The starting design is a nanobody (VHH) that sits across a helix and the neighbouring loops and strands of its target, a putative nucleic-acid-binding protein from Synergistales implicated in transcription termination.

Target sequence: MEQGKRRRPRRCVGCGTEAPKRGLVRIVRSPEGKVSIDRSGRAPGRGAYLCPKLSCLALAVKRKALQRSLRTEVGSEVIRELEDLLKALEAEPFDGQY

Starting nanobody: EVQLVESGGGLVKPGGSLRLSCAASGFDGSSFVMAWFRQAPGKEREFVSAIILGDNIKYARSVKGRFTISRDNAKNSLYLQMNSLRAEDTAVYYCAALGRPKGSSDSRFKTYWGQGTLVTVSS

This is the structural model for those sequences.
Amino acid sequence: MEQGKRRRPRRCVGCGTEAPKRGLVRIVRSPEGKVSIDRSGRAPGRGAYLCPKLSCLALAVKRKALQRSLRTEVGSEVIRELEDLLKALEAEPFDGQY
Amino acid sequence: EVQLVESGGGLVKPGGSLRLSCAASGFDGSSFVMAWFRQAPGKEREFVSAIILGDNIKYARSVKGRFTISRDNAKNSLYLQMNSLRAEDTAVYYCAALGRPKGSSDSRFKTYWGQGTLVTVSS
């Protein structure tokens, strides 16, 4: 009856898959209420997590999952920035699978 | 202006070790990806290792277990510790980073490349 409390995975708001925090893109609502992409993974505030895939962003946008998870509106500027980041990540073979 | 400057390449015998460094400057904050690629003579550039989105570390299958990637965010530097070197590791090694220039009004992310550092593994 052991619980996996030593490392707490996070769930992608797009596809629902659990993964370690470090494998997901974090979007954060700061204590001041500003929503942004968390570059460090350590920014203070409420976080939502997304697989680094355009398909997961598309699902999250369709379902308004970021707004629900962050409990605030998420502007089109942040969505566009996420899209641009994920497009750039998919364009480069940074993962060694190819 | 963005700069990536590699260093630490050289000539080493098979089984030897080298440590590569990459100093990054001119980016708006920490890069979302920092990576090493390499290009052997007459071949296409290939992926070696990356740190993605904070601490997600990836290795090409051919180097896994022999190479260790790390970064120092305070110095904005990326490192590659290469152990158990083989002749097939001979290549120009490039540092790459996904980010955008400091002070840019353009929100687009781009991949920037250094000039490369030569690693020769030969008897």

Numbering is sequential along each chain and follows no antibody scheme. All structures and binding effects here come from computer prediction, with nothing measured at the bench.

CDR3 lies against the target helix from E81 to L89, where binder R100 forms a salt bridge with E81. CDR1 reaches target I37, R39 and L85, and CDR2 meets target R22 and V25. Binder V33, A35, F37 and F47 gather around F94 in the target's tail. This design is the first reference, and any variant that outperforms the reference replaces it.

The first variant carries L98Y in CDR3, where leucine rests on target A88 and L89. The predicted effect is negative, and leucine stays. The variant cannot be placed reliably on the target, so contacts offer no explanation, although a larger ring with a polar hydroxyl may fit this nonpolar patch poorly.

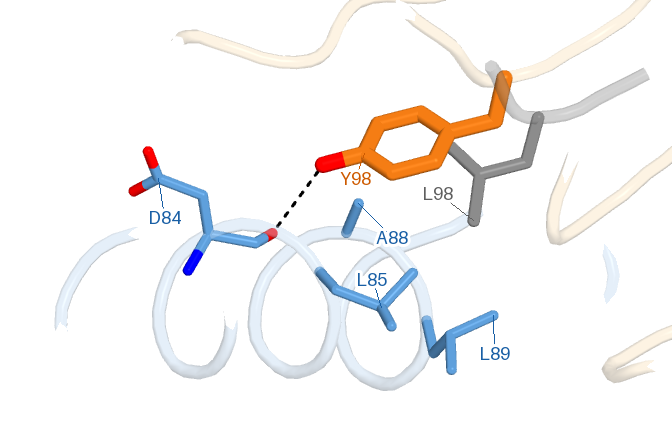
L98Y, with the old side chain in gray, the new one in orange, and target D84, L85, A88 and L89 in blue. In every panel, a dashed line is a polar contact in that particular model; the description keeps to bonds found in a majority of the models.

F32L replaces a CDR1 phenylalanine that lies against target I37, R39 and L85. This variant underperforms in silico and is dropped. Its binding geometry is also uncertain. In the starting background, leucine may leave part of the ring's space unfilled.

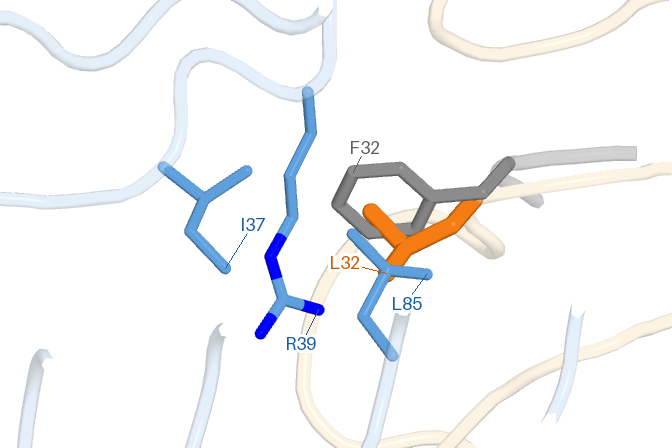
F32L beside target I37, R39 and L85.

G54A adds a methyl group to a CDR2 glycine that has no consistent target contact. The change is predicted to be advantageous and enters the reference. A54 grazes target S40 and G41, while binder F109 gains a backbone hydrogen bond to target D84. With so little direct contact, some of the benefit may come from alanine restricting the loop's flexibility.

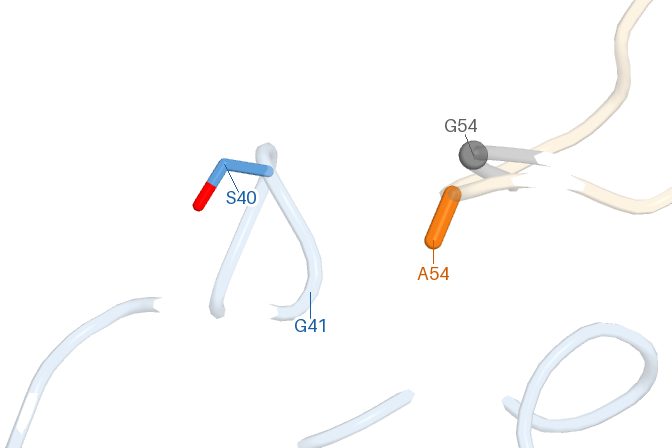
G54A next to target S40 and G41.

R108H alters a CDR3 arginine that only brushes target D84. The change is predicted to be tolerated, with no clear gain, so the reference keeps arginine. H108 lies against D84 and hydrogen-bonds to it, which may simply make up for the positive charge given up near that acid.

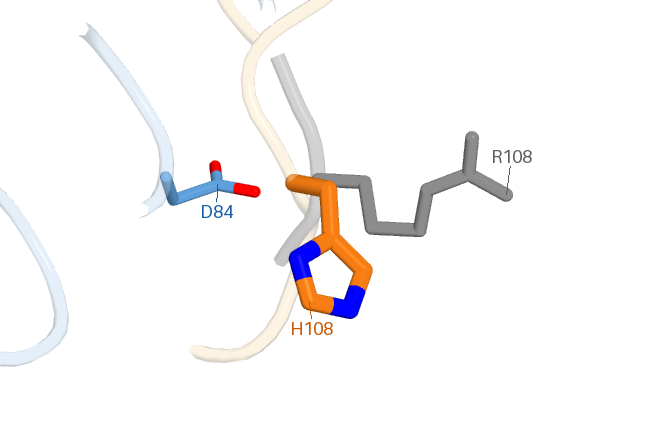
R108H with target D84.

The next variant combines F32L with N56I. Binder F32 still contacts target I37, R39 and L85, while N56 in CDR2 makes faint contact with target R22 and G23. The pair outperforms in silico and is carried forward. L32 keeps R39 and L85, and I56 lightly touches target R22 and L24. The nanobody shifts, bringing its I52 onto target L89 and its L53 onto target I37 and L85, while losses include the backbone hydrogen bond from binder D28 to target R39. Better hydrophobic packing by CDR2 is a plausible cause. F32L alone was unfavorable earlier, so either its effect depends on the background or N56I outweighs it.

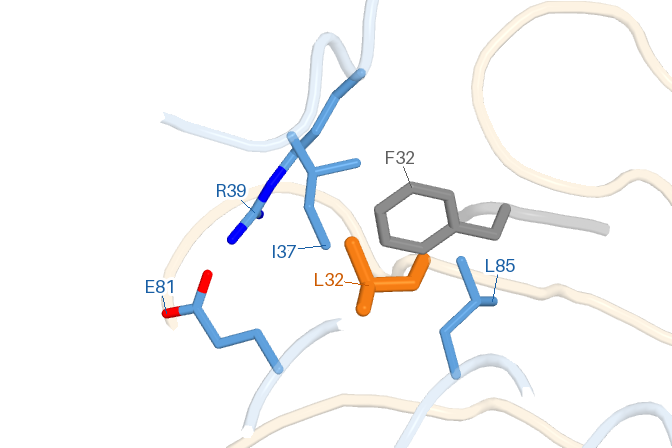
F32L among target I37, R39, E81 and L85.

F109P changes a CDR3 residue that contacts target R39, E81 and D84 and makes a backbone hydrogen bond to D84. The predicted effect is strongly negative, and F109 is retained. Proline hardly reaches D84, binder R100 loses its salt bridge with target E81, and binder L98 leaves target L85. Proline lacks both the aromatic ring and a backbone NH, and it probably distorts the loop along the helix.

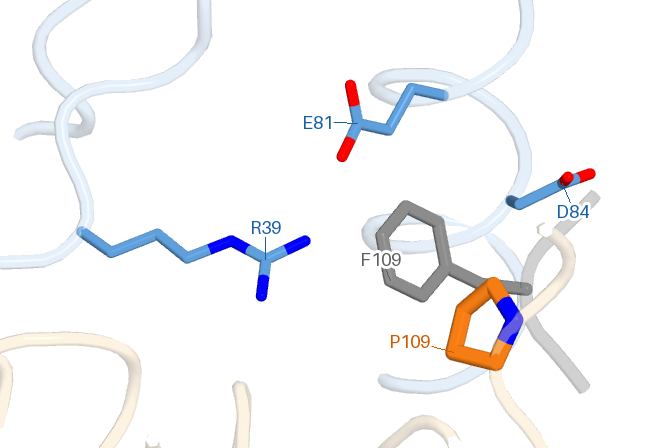
F109P facing target R39, E81 and D84.

A54W and R108N are made together. Binder A54 now touches target S40 and shares a main-chain hydrogen bond with target R39. Binder R108 forms a salt bridge with target D84 and lies against the similarly charged target R80. The variant underperforms by a wide margin in silico, and neither change is kept. No dependable arrangement of the complex emerges. Tryptophan may crowd the close backbone approach, and asparagine cannot form the salt bridge, but the two effects are not separated here.

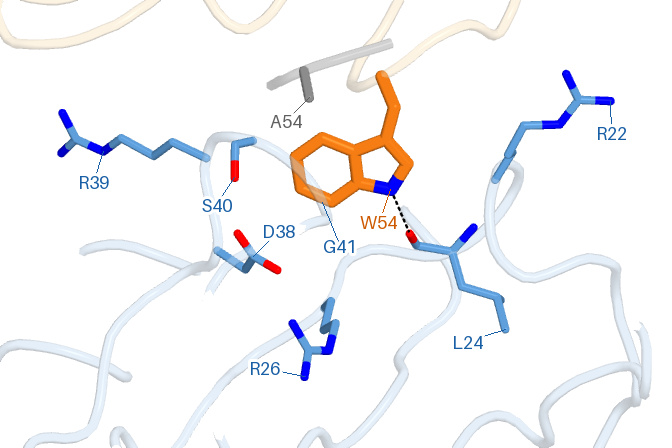
A54W amid target residues including R22, D38, R39, S40 and G41.

R108Q alone replaces the same arginine beside target R80 and D84. It is predicted to be severely damaging, leaving the reference unchanged. The modelled placement is too uncertain to assign contacts. Loss of the D84 salt bridge may contribute, although the tolerance of histidine in an earlier background suggests that a full positive charge is not always required.

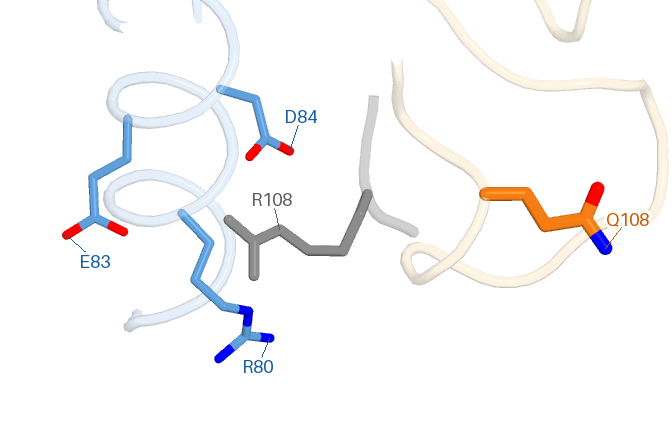
R108Q superimposed on the reference pose, with target R80, E83 and D84.

In CDR2, D55S replaces an aspartate in marginal contact with target R22. The predicted effect is positive, and this variant becomes the reference. S55 settles against R22 and hydrogen-bonds to its backbone. A short hydroxyl side chain appears to suit this spot better than a carboxylate, even beside a positively charged residue.

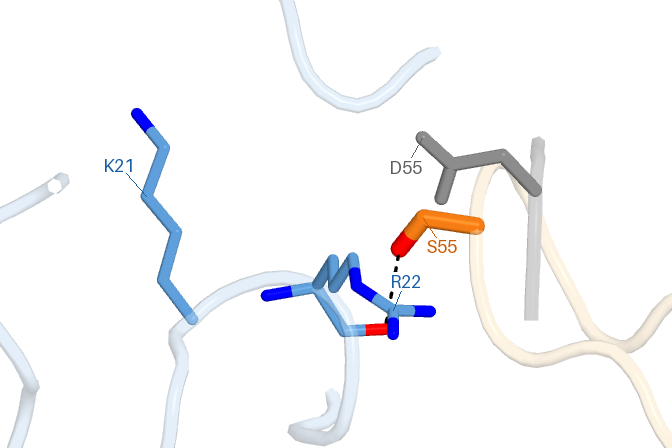
D55S near target K21 and R22.

S55A removes that hydroxyl and is paired with K58V, at a CDR2 lysine resting on target Y98. Together they underperform in silico and are discarded. A55 leaves R22 for slight contact with target R39 and S40, and binder I56 loses target G23 and L24. V58 touches target G96 and Y98, and the binder gains a salt bridge to target E92 and hydrogen bonds to target Q97. These additions along the tail apparently do not repay the loosening around R22.

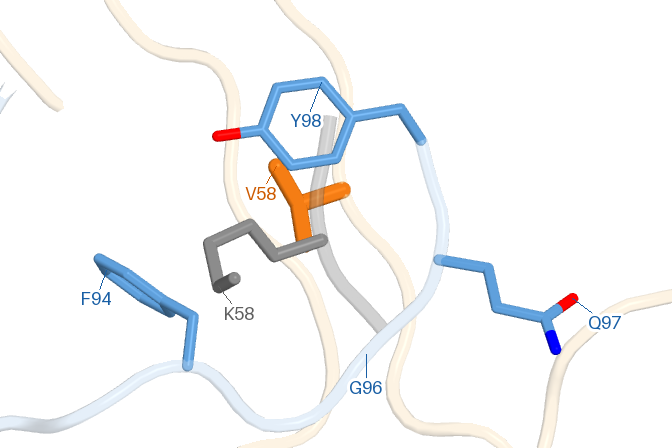
K58V alongside target F94, G96, Q97 and Y98.

I56L moves the branch point of a side chain that sits on target G23 and L24. This change is predicted to be highly damaging, so isoleucine remains. L56 keeps G23 and forms a main-chain hydrogen bond with target R22, but the nanobody repositions and picks up target D95 and G96. Binder S55 and F109 lose their hydrogen bonds, and binder L53 leaves target L85. Isoleucine's branching close to the backbone may be what holds CDR2 in register.

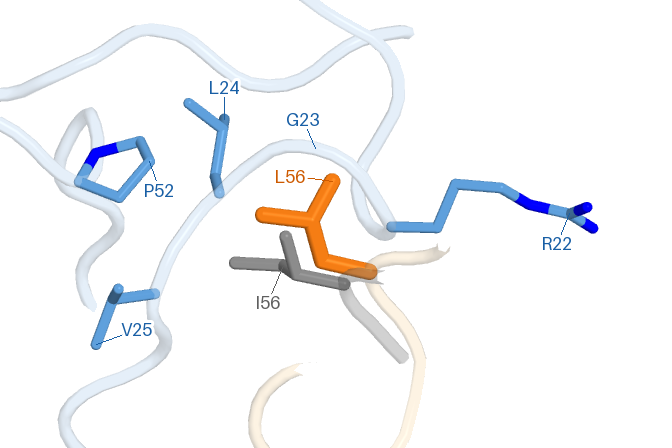
I56L with target R22, G23, L24, V25 and P52.

S55Q lengthens the side chain that hydrogen-bonds to the backbone of target R22. The predicted effect is negative, and serine is kept. Q55 contacts target G41 instead, while binder A54 loses both its hydrogen bond with target R39 and its contact with S40. Glutamine is polar but seems too long to reproduce serine's geometry.

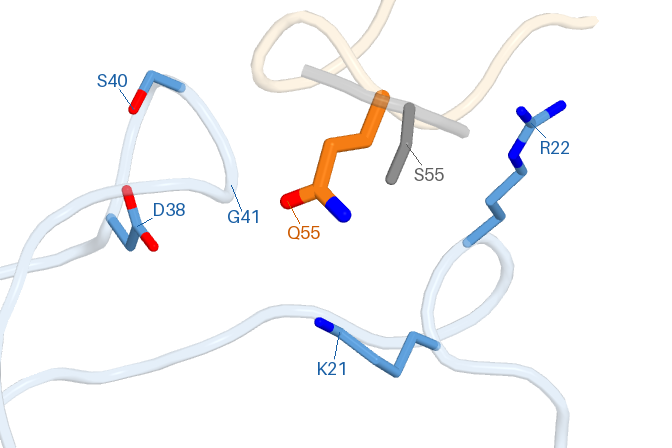
S55Q with target K21, R22, D38, S40 and G41.

S30G removes the side chain of a CDR1 residue that makes a backbone hydrogen bond to target R39. In silico the variant is about level with the reference and is not adopted. G30 keeps only a glancing contact, but binder G29 takes up a backbone hydrogen bond to R39, which probably compensates.

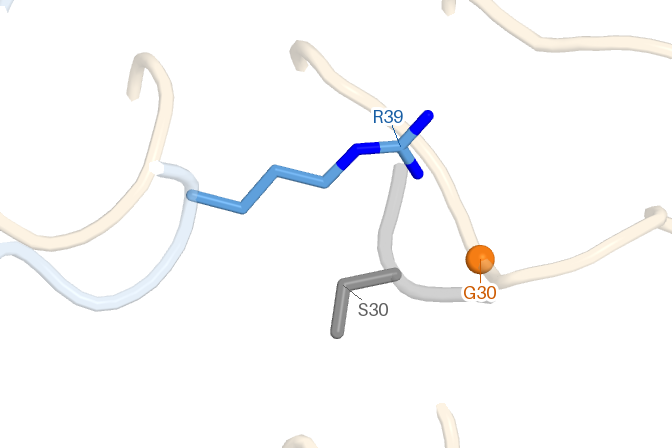
S30G beside target R39.

L32W and A54V enlarge two residues at once. L32 contacts target R39 and L85, while A54 pairs with the R39 backbone and touches target S40. The combination underperforms badly in silico and is set aside. W32 adds target I37, and V54 keeps S40 without the hydrogen bond. The binder moves and gains some hydrophobic contacts, but its L53 leaves target I37 and L85 and its S55 loses the bond to target R22. Added bulk at either site, or both, may push CDR2 out of place.

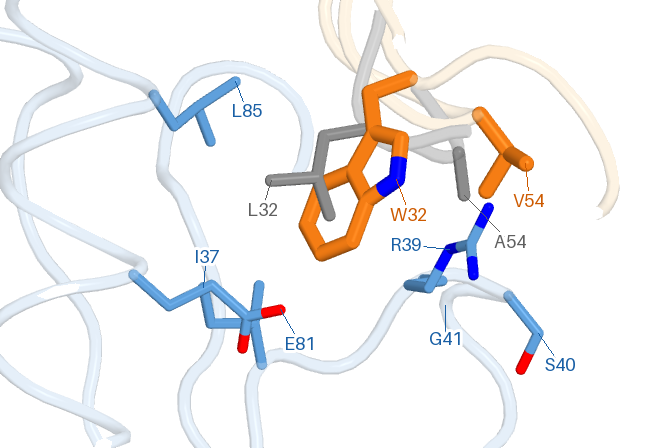
L32W and A54V with target I37, R39, S40, G41, E81 and L85.

K58R is combined with L98F. The lysine lies on target Y98, and the leucine now rests on target L85 and A88. This pair is predicted to be advantageous, and both changes join the reference. R58 stays on target Y98, and binder F98 contacts target D84 and A88, while binder F109 gives up its contact and hydrogen bond with D84. Arginine's flat guanidinium group may suit the tyrosine ring, and phenylalanine may cover the helix without the hydroxyl introduced by L98Y. Neither change can be credited alone.

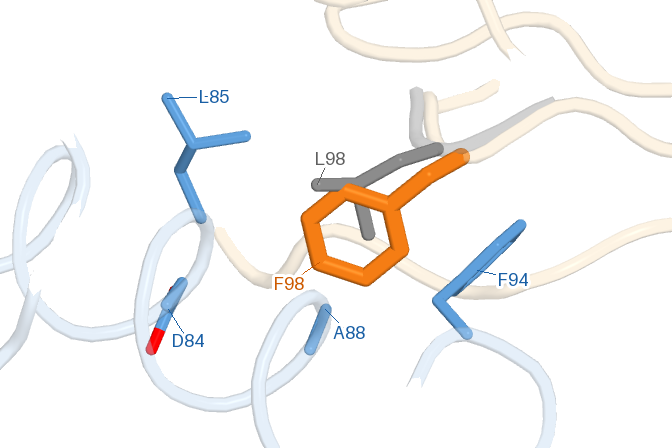
L98F against target D84, L85, A88 and F94.

S30N accompanies S55D, a return to the starting residue. Binder S30 has a backbone hydrogen bond to target R39, and S55 bonds to the backbone of target R22. The predicted effect is negative, so both serines stay. N30 preserves its bond, whereas D55 touches R22 without one and binder I56 loses contact with target P52. The earlier D55S result points to aspartate as the likelier cause.

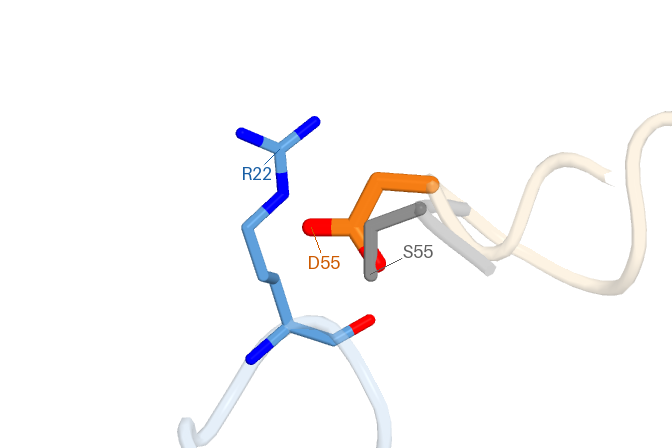
S55D next to target R22.

V33I extends a CDR1 side chain that touches target F94, and D106S alters a CDR3 residue with no persistent target contact. The two are predicted to be tolerated without a clear benefit, and the reference stands. I33 reaches target L85 and L89 as well as F94, while S106 still has no regular partner. The contacts do not explain why the extra packing brings no gain.

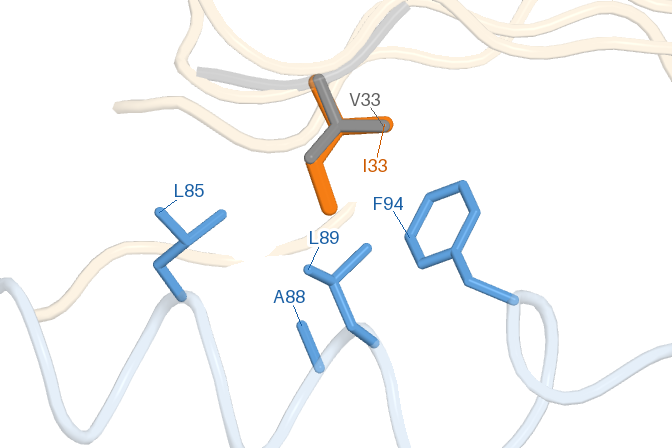
V33I among target L85, A88, L89 and F94.

S55G deletes the serine side chain that lies against target R22 and bonds to its backbone. The predicted effect is strongly negative, and the change is rejected. G55 makes only a trace of contact with R22. Losing the hydrogen bond, compounded by a more flexible loop, could account for the size of the drop.

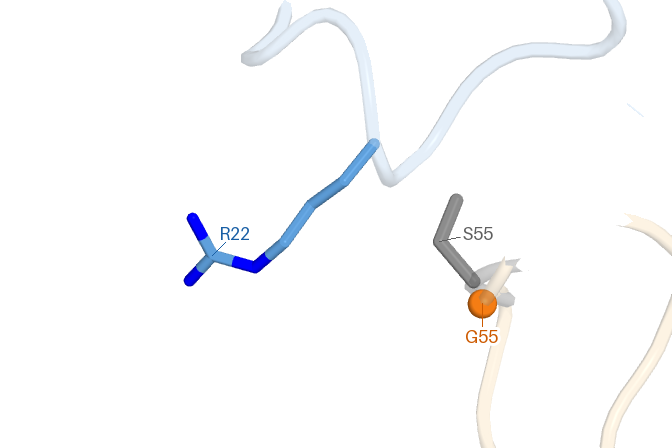
S55G with target R22.

The best design carries F32L, G54A, D55S, N56I, K58R and L98F. It far outperforms the starting nanobody in silico, and its interface is predicted with confidence.

Final nanobody: EVQLVESGGGLVKPGGSLRLSCAASGFDGSSLVMAWFRQAPGKEREFVSAIILASIIRYARSVKGRFTISRDNAKNSLYLQMNSLRAEDTAVYYCAAFGRPKGSSDSRFKTYWGQGTLVTVSS

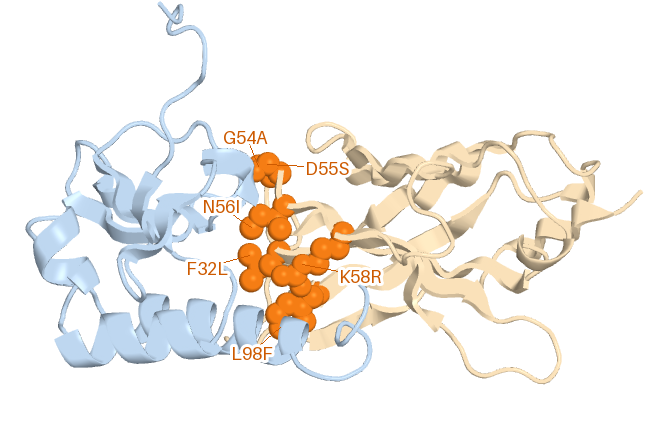
The whole final complex, with the target in pale blue, the binder in pale orange and the side chains that differ from the start as orange spheres.

Against this target, the predictions favor a closely fitted CDR2. Hydrophobic binder I52 and L53 cover the patch formed by target V25, I37, L85 and L89. Alanine suits binder position 54, whose backbone pairs with target R39. Serine is preferred at 55 for its reach to the backbone of target R22, and isoleucine at 56 against target G23, L24 and P52. Leucine at binder position 32 is supported only in combination with A54 and I56.

Along the target helix, the favored design presents aromatic F98 and F109, pairs R100 with target E81 and retains R108. At the tail, binder V33, A35, F37, T111 and W113 give target P93 and F94 a largely nonpolar surface, and binder R58 meets target Y98. R58 and F98 are supported only as a pair, while positions 30, 33 and 106 show some latitude.

The predictions disfavor glycine, glutamine or aspartate at binder position 55, leucine at 56, glutamine at 108, proline at 109 and, in the starting background, tyrosine at 98. Added bulk at 32 and 54 also looks risky, though it appears only in paired changes. New contacts elsewhere are not predicted to help when they cost CDR2 its hydrogen bonds to the target backbone.